Mutants of a minibinder against a Uma2 family endonuclease

The target is a Uma2 family endonuclease from Cyanophyceae.

Target sequence: MKYWFYWRSYINSNQQGGKVYTEVPCRTYKQGRRPDVAYLTPELVTEFGDVPTLPQSFPLIAEIVSPTDLAEELFLKAQEYLQSGCEEVWLVFPESQLVFVITDNQVCGFKAGDVVSFSKVLLGFSVAVDELLG

Starting binder sequence: QPPNEVSEAEVREIAEIAATALAYSPTLRRATIQLGPGQRLVVDKLTEPDPDGRVPFRATDTSPAGVEVFEFVIKLRQ

Folding the sequences together gives this model.
Amino acid sequence: MKYWFYWRSYINSNQQGGKVYTEVPCRTYKQGRRPDVAYLTPELVTEFGDVPTLPQSFPLIAEIVSPTDLAEELFLKAQEYLQSGCEEVWLVFPESQLVFVITDNQVCGFKAGDVVSFSKVLLGFSVAVDELLG
Amino acid sequence: QPPNEVSEAEVREIAEIAATALAYSPTLRRATIQLGPGQRLVVDKLTEPDPDGRVPFRATDTSPAGVEVFEFVIKLRQ
């Protein structure tokens, strides 16, 4: 819930362009998916416009984990996105107060009390974990 | 009073989540988790899965109090 607000506020304040979506479908190499939160760059907004389903993954995705989710399935889904045009996946664990940021070359975690201090897609963006989860 | 420390049990839980990410990654062998001021957890995948689906990991918890190291195994679902 709060994650789309912080991404949307960042792109508006910095006039970066692109759009933040919630629950908009996309196609991976494997199936249709509907990420909780996603960002589409200005270039991809121009390319795809108003298509009802993005024919690839969004370049930046956040998935909010519930207590009933199986961790194995979440990480497999993250890999599926990363193999389908996604550059960066955020897995947000509200109960553990933990955020993982996963790219093709690293896995980084951030606990409450720390700052998510990089994004390769939203350059210059950072946000305290306490703000995301508070 | 000590600062807001992440307990040993919680460190173990976080390490297992990170290890699961690495176990399902085809290429990544290390996860780095910031646990608070001056505390960092590193989880390393030691080998790829064995024939029974077991994947060994080492967790290193570095804090102002010192360095704690532990090893554990994640078994992949069949």

All structures and binding outcomes described here are computed predictions, not measurements.

The first mutant makes two mutations, A21V and R30V, in the starting binder, our initial running best. Ala21, in the binder's first helix, rests against target Phe75, while Arg30, in its first strand, grazes target Val107. The variant's predicted affinity, set against the running best, comes out even. Val21 additionally reaches target Ile102 and Val107, but neighboring contacts are both gained and lost, perhaps canceling out. Neither mutation is kept.

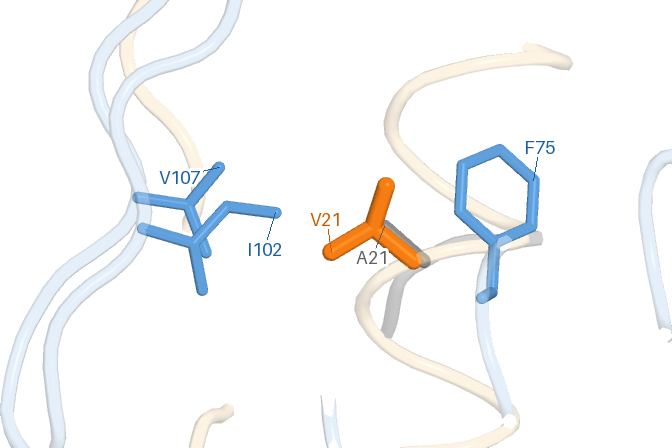
A21V is shown with the old side chain in gray, the new one in orange, and target Phe75, Ile102 and Val107 in blue. Only one of the repeated predictions is pictured each time, with dashes for its possible hydrogen bonds; a bond that most other predictions lack is treated as absent in the text.

L76V shortens a residue in the binder's fourth strand that has no lasting contact with the target. In silico, affinity is on par with the running best. Valine makes no stable contact either, which probably explains the result, and leucine stays.

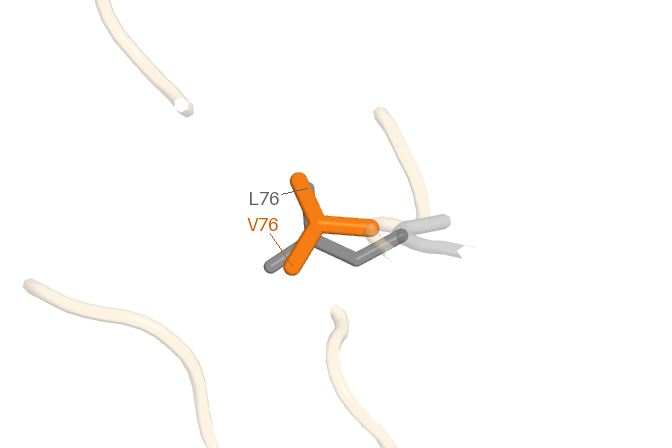
L76V is shown with no target residue near enough to draw.

E13R reverses a charge on the binder's first helix, where Glu13 brushes target Ser96. Should the binder carry E13R, its affinity is expected to hold steady. Arginine finds no consistent partner, suggesting that charge matters little here. The mutation is dropped.

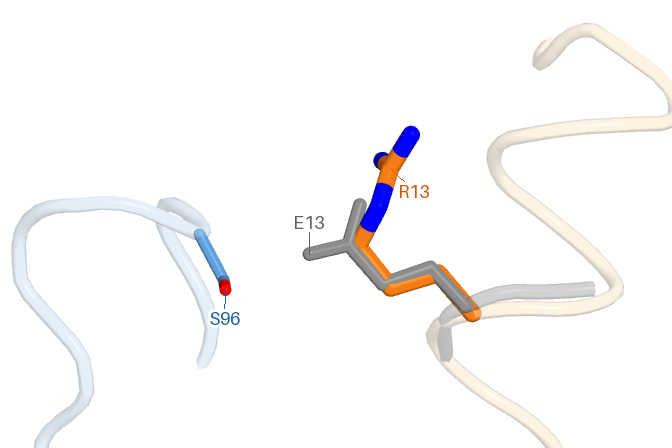
E13R is shown beside target Ser96.

G36W puts tryptophan in the binder's first strand, where the Gly36 backbone hydrogen-bonds to target Asp114. In comparison to the running best, this mutant shows a loss of predicted affinity. The hydrogen bond survives, but binder Gln34 loses contact with target Phe110, so the bulky ring may disturb how the strand lies. Glycine stays.

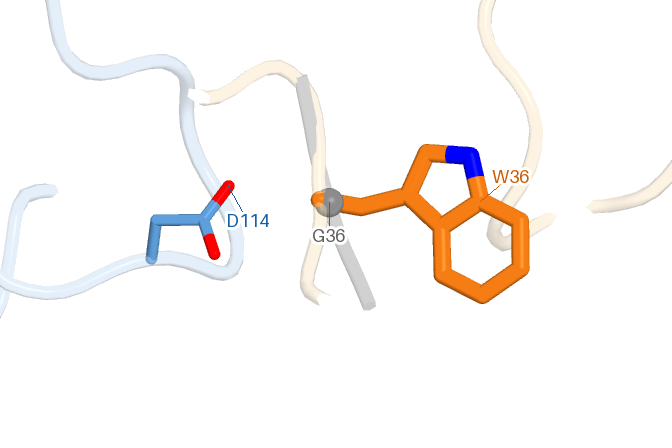
G36W is shown beside target Asp114.

I33T places a smaller, more polar residue in the same strand, where Ile33 lies against target Phe100 and Gly109. The mutation has no appreciable effect on modelled binding. Threonine keeps only the Gly109 contact, so touching Phe100 from here seems dispensable. The running best is unchanged.

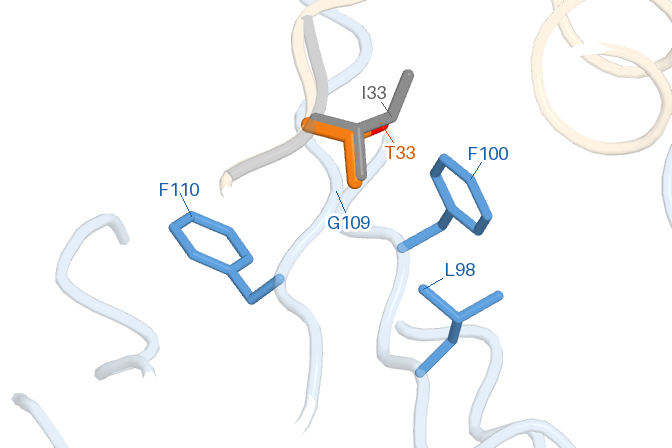
I33T is shown with target Leu98, Phe100, Gly109 and Phe110.

The next mutant combines E13L, near target Ser96, with A31T, at a first-strand alanine that sits against target Val107. Computationally, it looks like a far worse binder than the running best and is discarded. It cannot be placed reliably on the target, so there are no contacts to interpret. Position 13 tolerates arginine, which casts some suspicion on Thr31, but neither mutation is isolated.

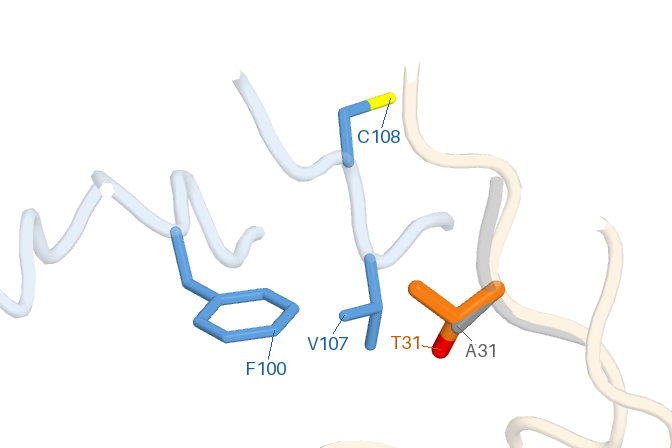
A31T is shown with target Phe100, Val107 and Cys108, with the variant laid onto the earlier design's pose.

A31I alone gives that alanine's place beside target Val107 to a larger hydrophobic residue. Its predicted affinity comes out far behind that of the running best. No dependable binding arrangement emerges. Isoleucine may need more room than this site offers, and Ala31 stays.

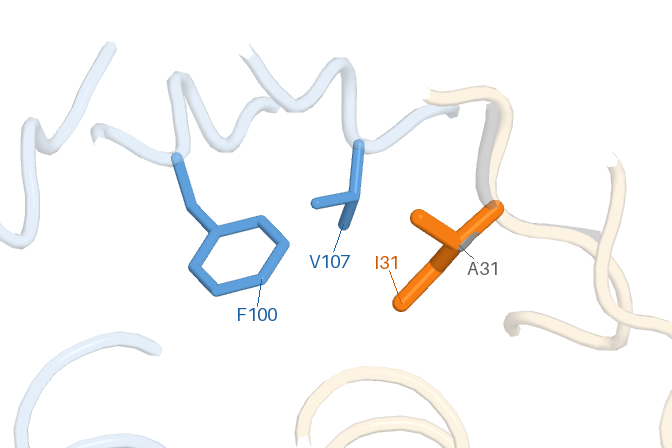
A31I is shown with target Phe100 and Val107.

L35A trims a binder strand residue that only skims target Lys111 and Asp114. In silico, affinity is level with the running best. Alanine makes the same glancing contacts, suggesting that the rest of the leucine adds little to the interface. The mutation is not kept.

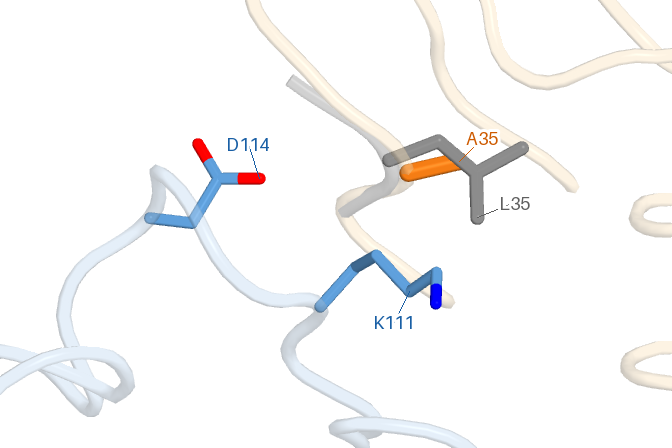
L35A is shown with target Lys111 and Asp114.

I17L changes the shape of a binder helix residue that touches three target rings, Phe75, Phe93 and Phe100. With this mutation, affinity is predicted to rise, and the mutant becomes the running best. Leu17 keeps Phe93 and Phe100 but loses Phe75, and binder Ile33 also parts from target Phe100. These contacts do not explain the gain. Leucine branches farther from the backbone and generally suits helices better, so it may fit with less strain.

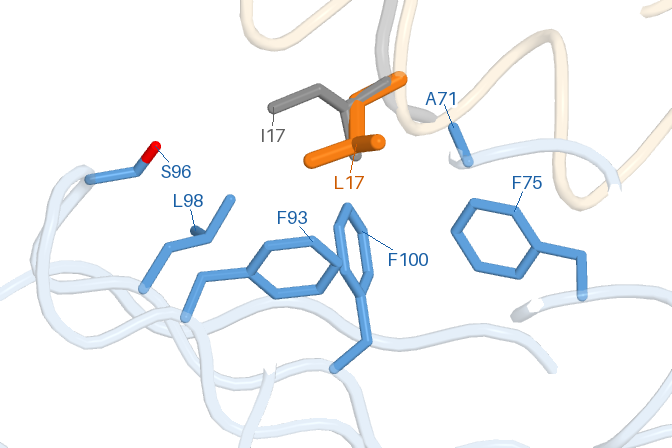
I17L is shown with target Ala71, Phe75, Phe93, Ser96, Leu98 and Phe100.

A18M and G36R come together. Binder Ala18 touches target Phe100 from the helix, and Gly36 makes its backbone bond to target Asp114. Compared with the running best, the pair shows a loss of computed affinity and is dropped. Met18 still meets Phe100, but Arg36 loses Asp114, and binder Gln34 loses its backbone hydrogen bonds to target Gly109 and Lys111. This end of the strand appears to peel away, though either mutation could contribute.

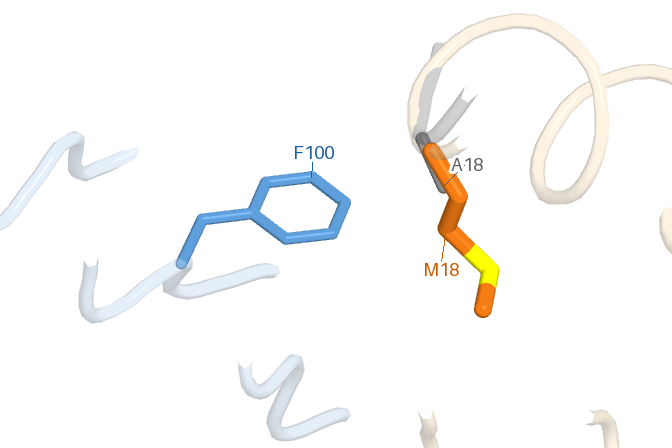
A18M is shown beside target Phe100.

L35Y and G36Y introduce adjacent tyrosines where binder Leu35 brushes target Lys111 and Asp114 and binder Gly36 bonds to Asp114. Together they greatly weaken predicted binding, and neither is kept. Tyr35 leans on Lys111, but the bond from position 36 disappears, and binder Gln34 loses target Phe110 and Asp114. Every replacement of Gly36 so far accompanies a decline, suggesting that glycine's small size or backbone freedom helps seat the strand.

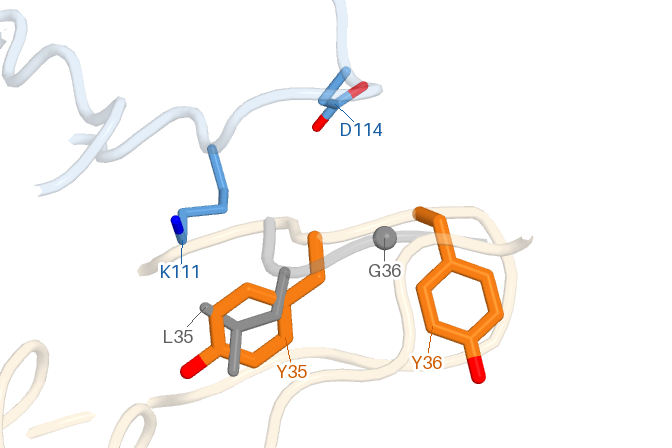
L35Y and G36Y are shown with target Lys111 and Asp114.

I14R puts a positive charge in the binder helix, where Ile14 nestles against target Leu98 and Lys111. In the prediction, this looks like a much worse binder than the running best, with no trustworthy placement on the target. Arginine plausibly spoils a hydrophobic contact while bringing like charge close to the lysine. Ile14 stays.

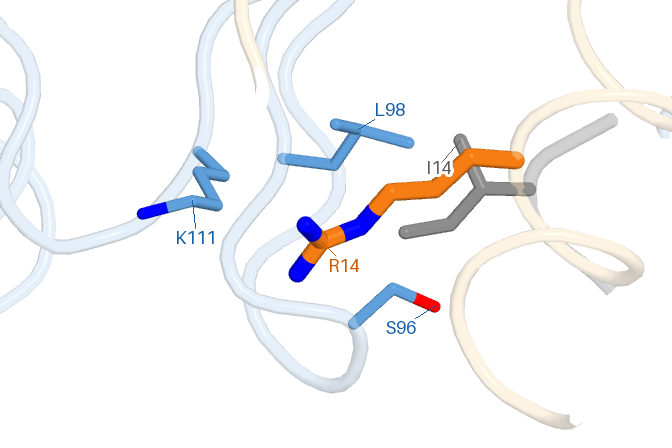
I14R is shown with target Ser96, Leu98 and Lys111.

N4D adds a negative charge to a loop near the binder's amino terminus, where Asn4 has no persistent target contact. Its computed affinity comes out even with the running best. Aspartate is similarly unengaged, probably leaving the interface undisturbed, and is not kept.

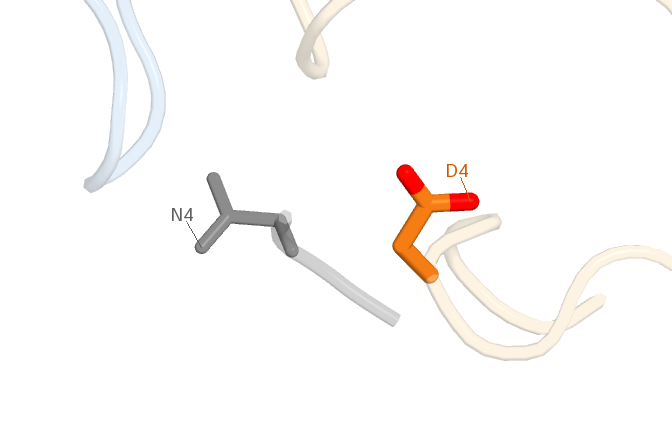
N4D is shown with the old binder laid onto the new pose and no target residue near enough to draw.

The next mutant pairs I33V with L76V. In the running best, binder Ile33 touches only target Gly109, and binder Leu76 has no regular partner on the target. In silico, affinity improves, and both mutations are carried forward. Val33 contacts target Phe100 as well as Gly109, while Val76 remains uninvolved. Because L76V alone is neutral in the starting design, I33V is the likelier cause, perhaps letting the strand settle while staying hydrophobic, unlike the similarly sized threonine.

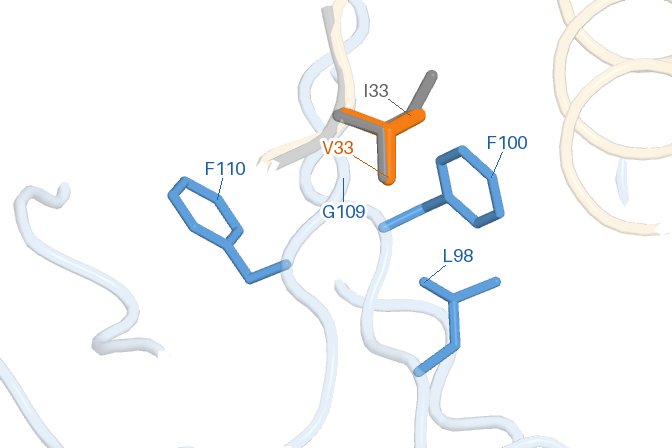
I33V is shown with target Leu98, Phe100, Gly109 and Phe110.

L28N makes a binder loop residue polar where it lies along the target loop of Asp104, Asn105 and Gln106. Should the binder carry L28N, its affinity is expected to rise, so this mutant becomes the running best. Asn28 hydrogen-bonds to the backbone of target Thr103 and Gln106. Binder Thr27 also gains a bond to the backbone of target Asp104, and binder Leu22 reaches target Val107. Loops often expose backbone groups, and an amide can pair with them as leucine's side chain cannot, which likely explains the gain.

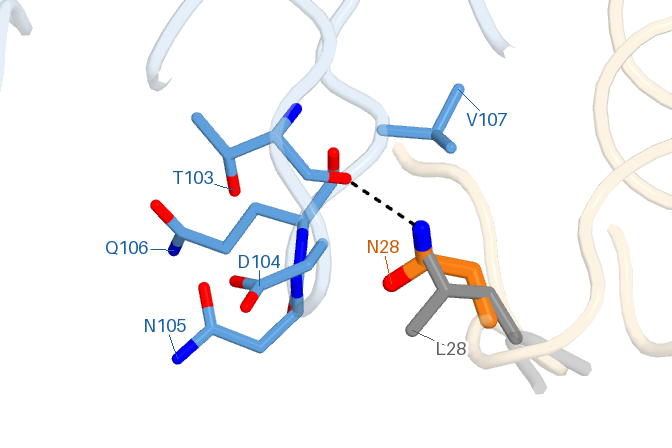
L28N is shown with target Thr103, Asp104, Asn105, Gln106 and Val107.

A31V enlarges the binder alanine that faces target Val107. In comparison to the running best, the mutant shows essentially no change in predicted affinity, and alanine stays. Val31 adds target Phe100, but binder Val33 loses that ring and binder Leu22 loses Val107, an apparently even trade. The contrast with isoleucine could reflect valine's smaller size or the mutations adopted in between.

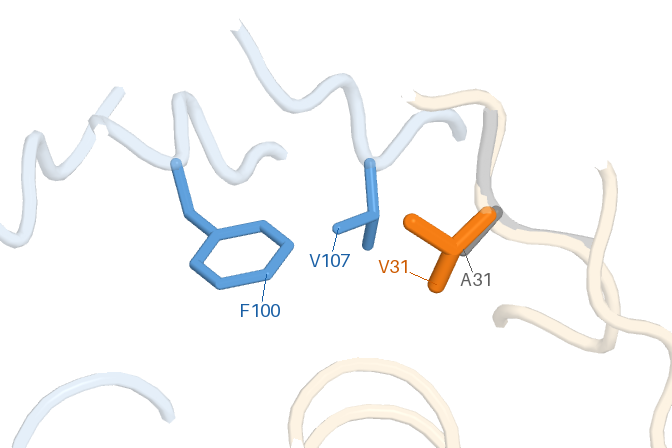
A31V is shown with target Phe100 and Val107.

V33Y sets an aromatic ring where binder Val33 meets target Phe100 and Gly109. It sharply weakens modelled binding and is dropped. Tyrosine additionally reaches target Leu98 and Phe110, but target Lys111 loses its salt bridge with binder Glu10, its contact with binder Ile14 and its backbone bond with binder Gln34. The ring seems to act as a wedge, gaining contacts at its neighbors' expense.

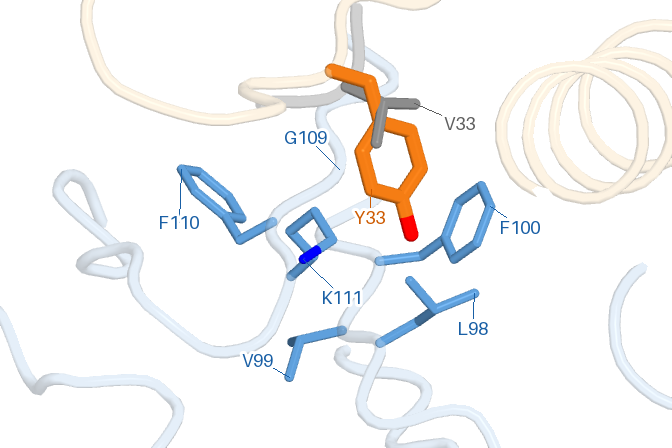
V33Y is shown with target Leu98, Val99, Phe100, Gly109, Phe110 and Lys111.

A21F and V33Q enlarge binder Ala21, against target Phe75, and binder Val33, against target Phe100 and Gly109. Computationally, this mutant looks like a far worse binder than the running best, and it is discarded. No reliable complex is predicted. Crowding by phenylalanine or burial of glutamine's polar amide could be responsible, but the two cannot be separated.

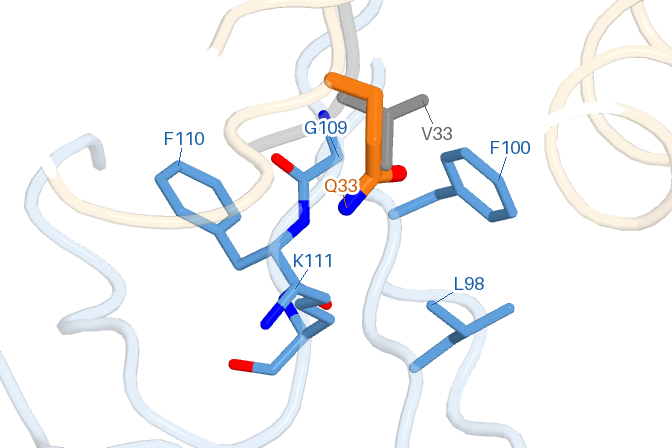
V33Q is shown with target Leu98, Phe100, Gly109, Phe110 and Lys111.

The best design overall carries I17L, L28N, I33V and L76V. It is predicted to bind far better than the starting design, and its interface is modelled with confidence.

Final binder sequence: QPPNEVSEAEVREIAELAATALAYSPTNRRATVQLGPGQRLVVDKLTEPDPDGRVPFRATDTSPAGVEVFEFVIKVRQ

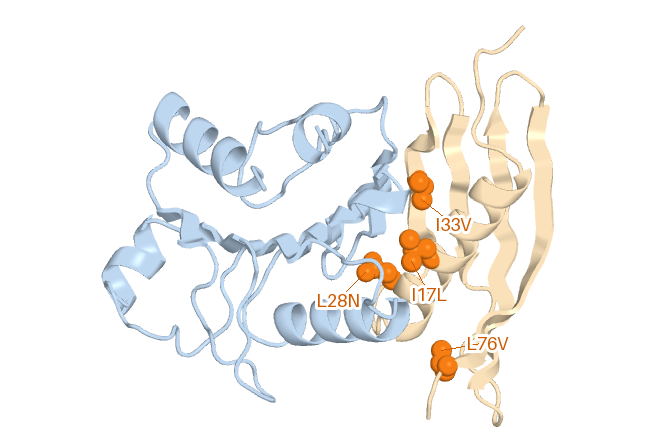
The final complex is shown with the target in pale blue, the binder in pale orange, and side chains that differ from the start as orange spheres.

For this target, the predictions favor a binder that lays a helix over a hydrophobic patch and pairs a strand with the target's own. On the helix, they favor hydrophobic Ile14 against target Leu98 and Lys111, and Leu17 among target Phe75, Phe93 and Phe100, with small residues sufficing at 18 and 21. Polar contacts flank the patch, with binder Glu10 meeting target Lys111 and binder Tyr24 and Arg77 meeting target Glu72, though no mutant tests these positions.

Along the strand, binder Thr32 and Gln34 make backbone hydrogen bonds to target Val107, Gly109 and Lys111. The predictions favor compact residues around this pairing: alanine or valine at binder position 31, valine at 33 and glycine at 36. At binder position 28 they favor asparagine, which can hydrogen-bond to the target loop's backbone. Single mutations at binder positions 4, 13, 35 and 76 make little predicted difference. What the predictions disfavor is arginine at 14 and bulk at 31, 33 or 36, even when a larger side chain touches more of the target.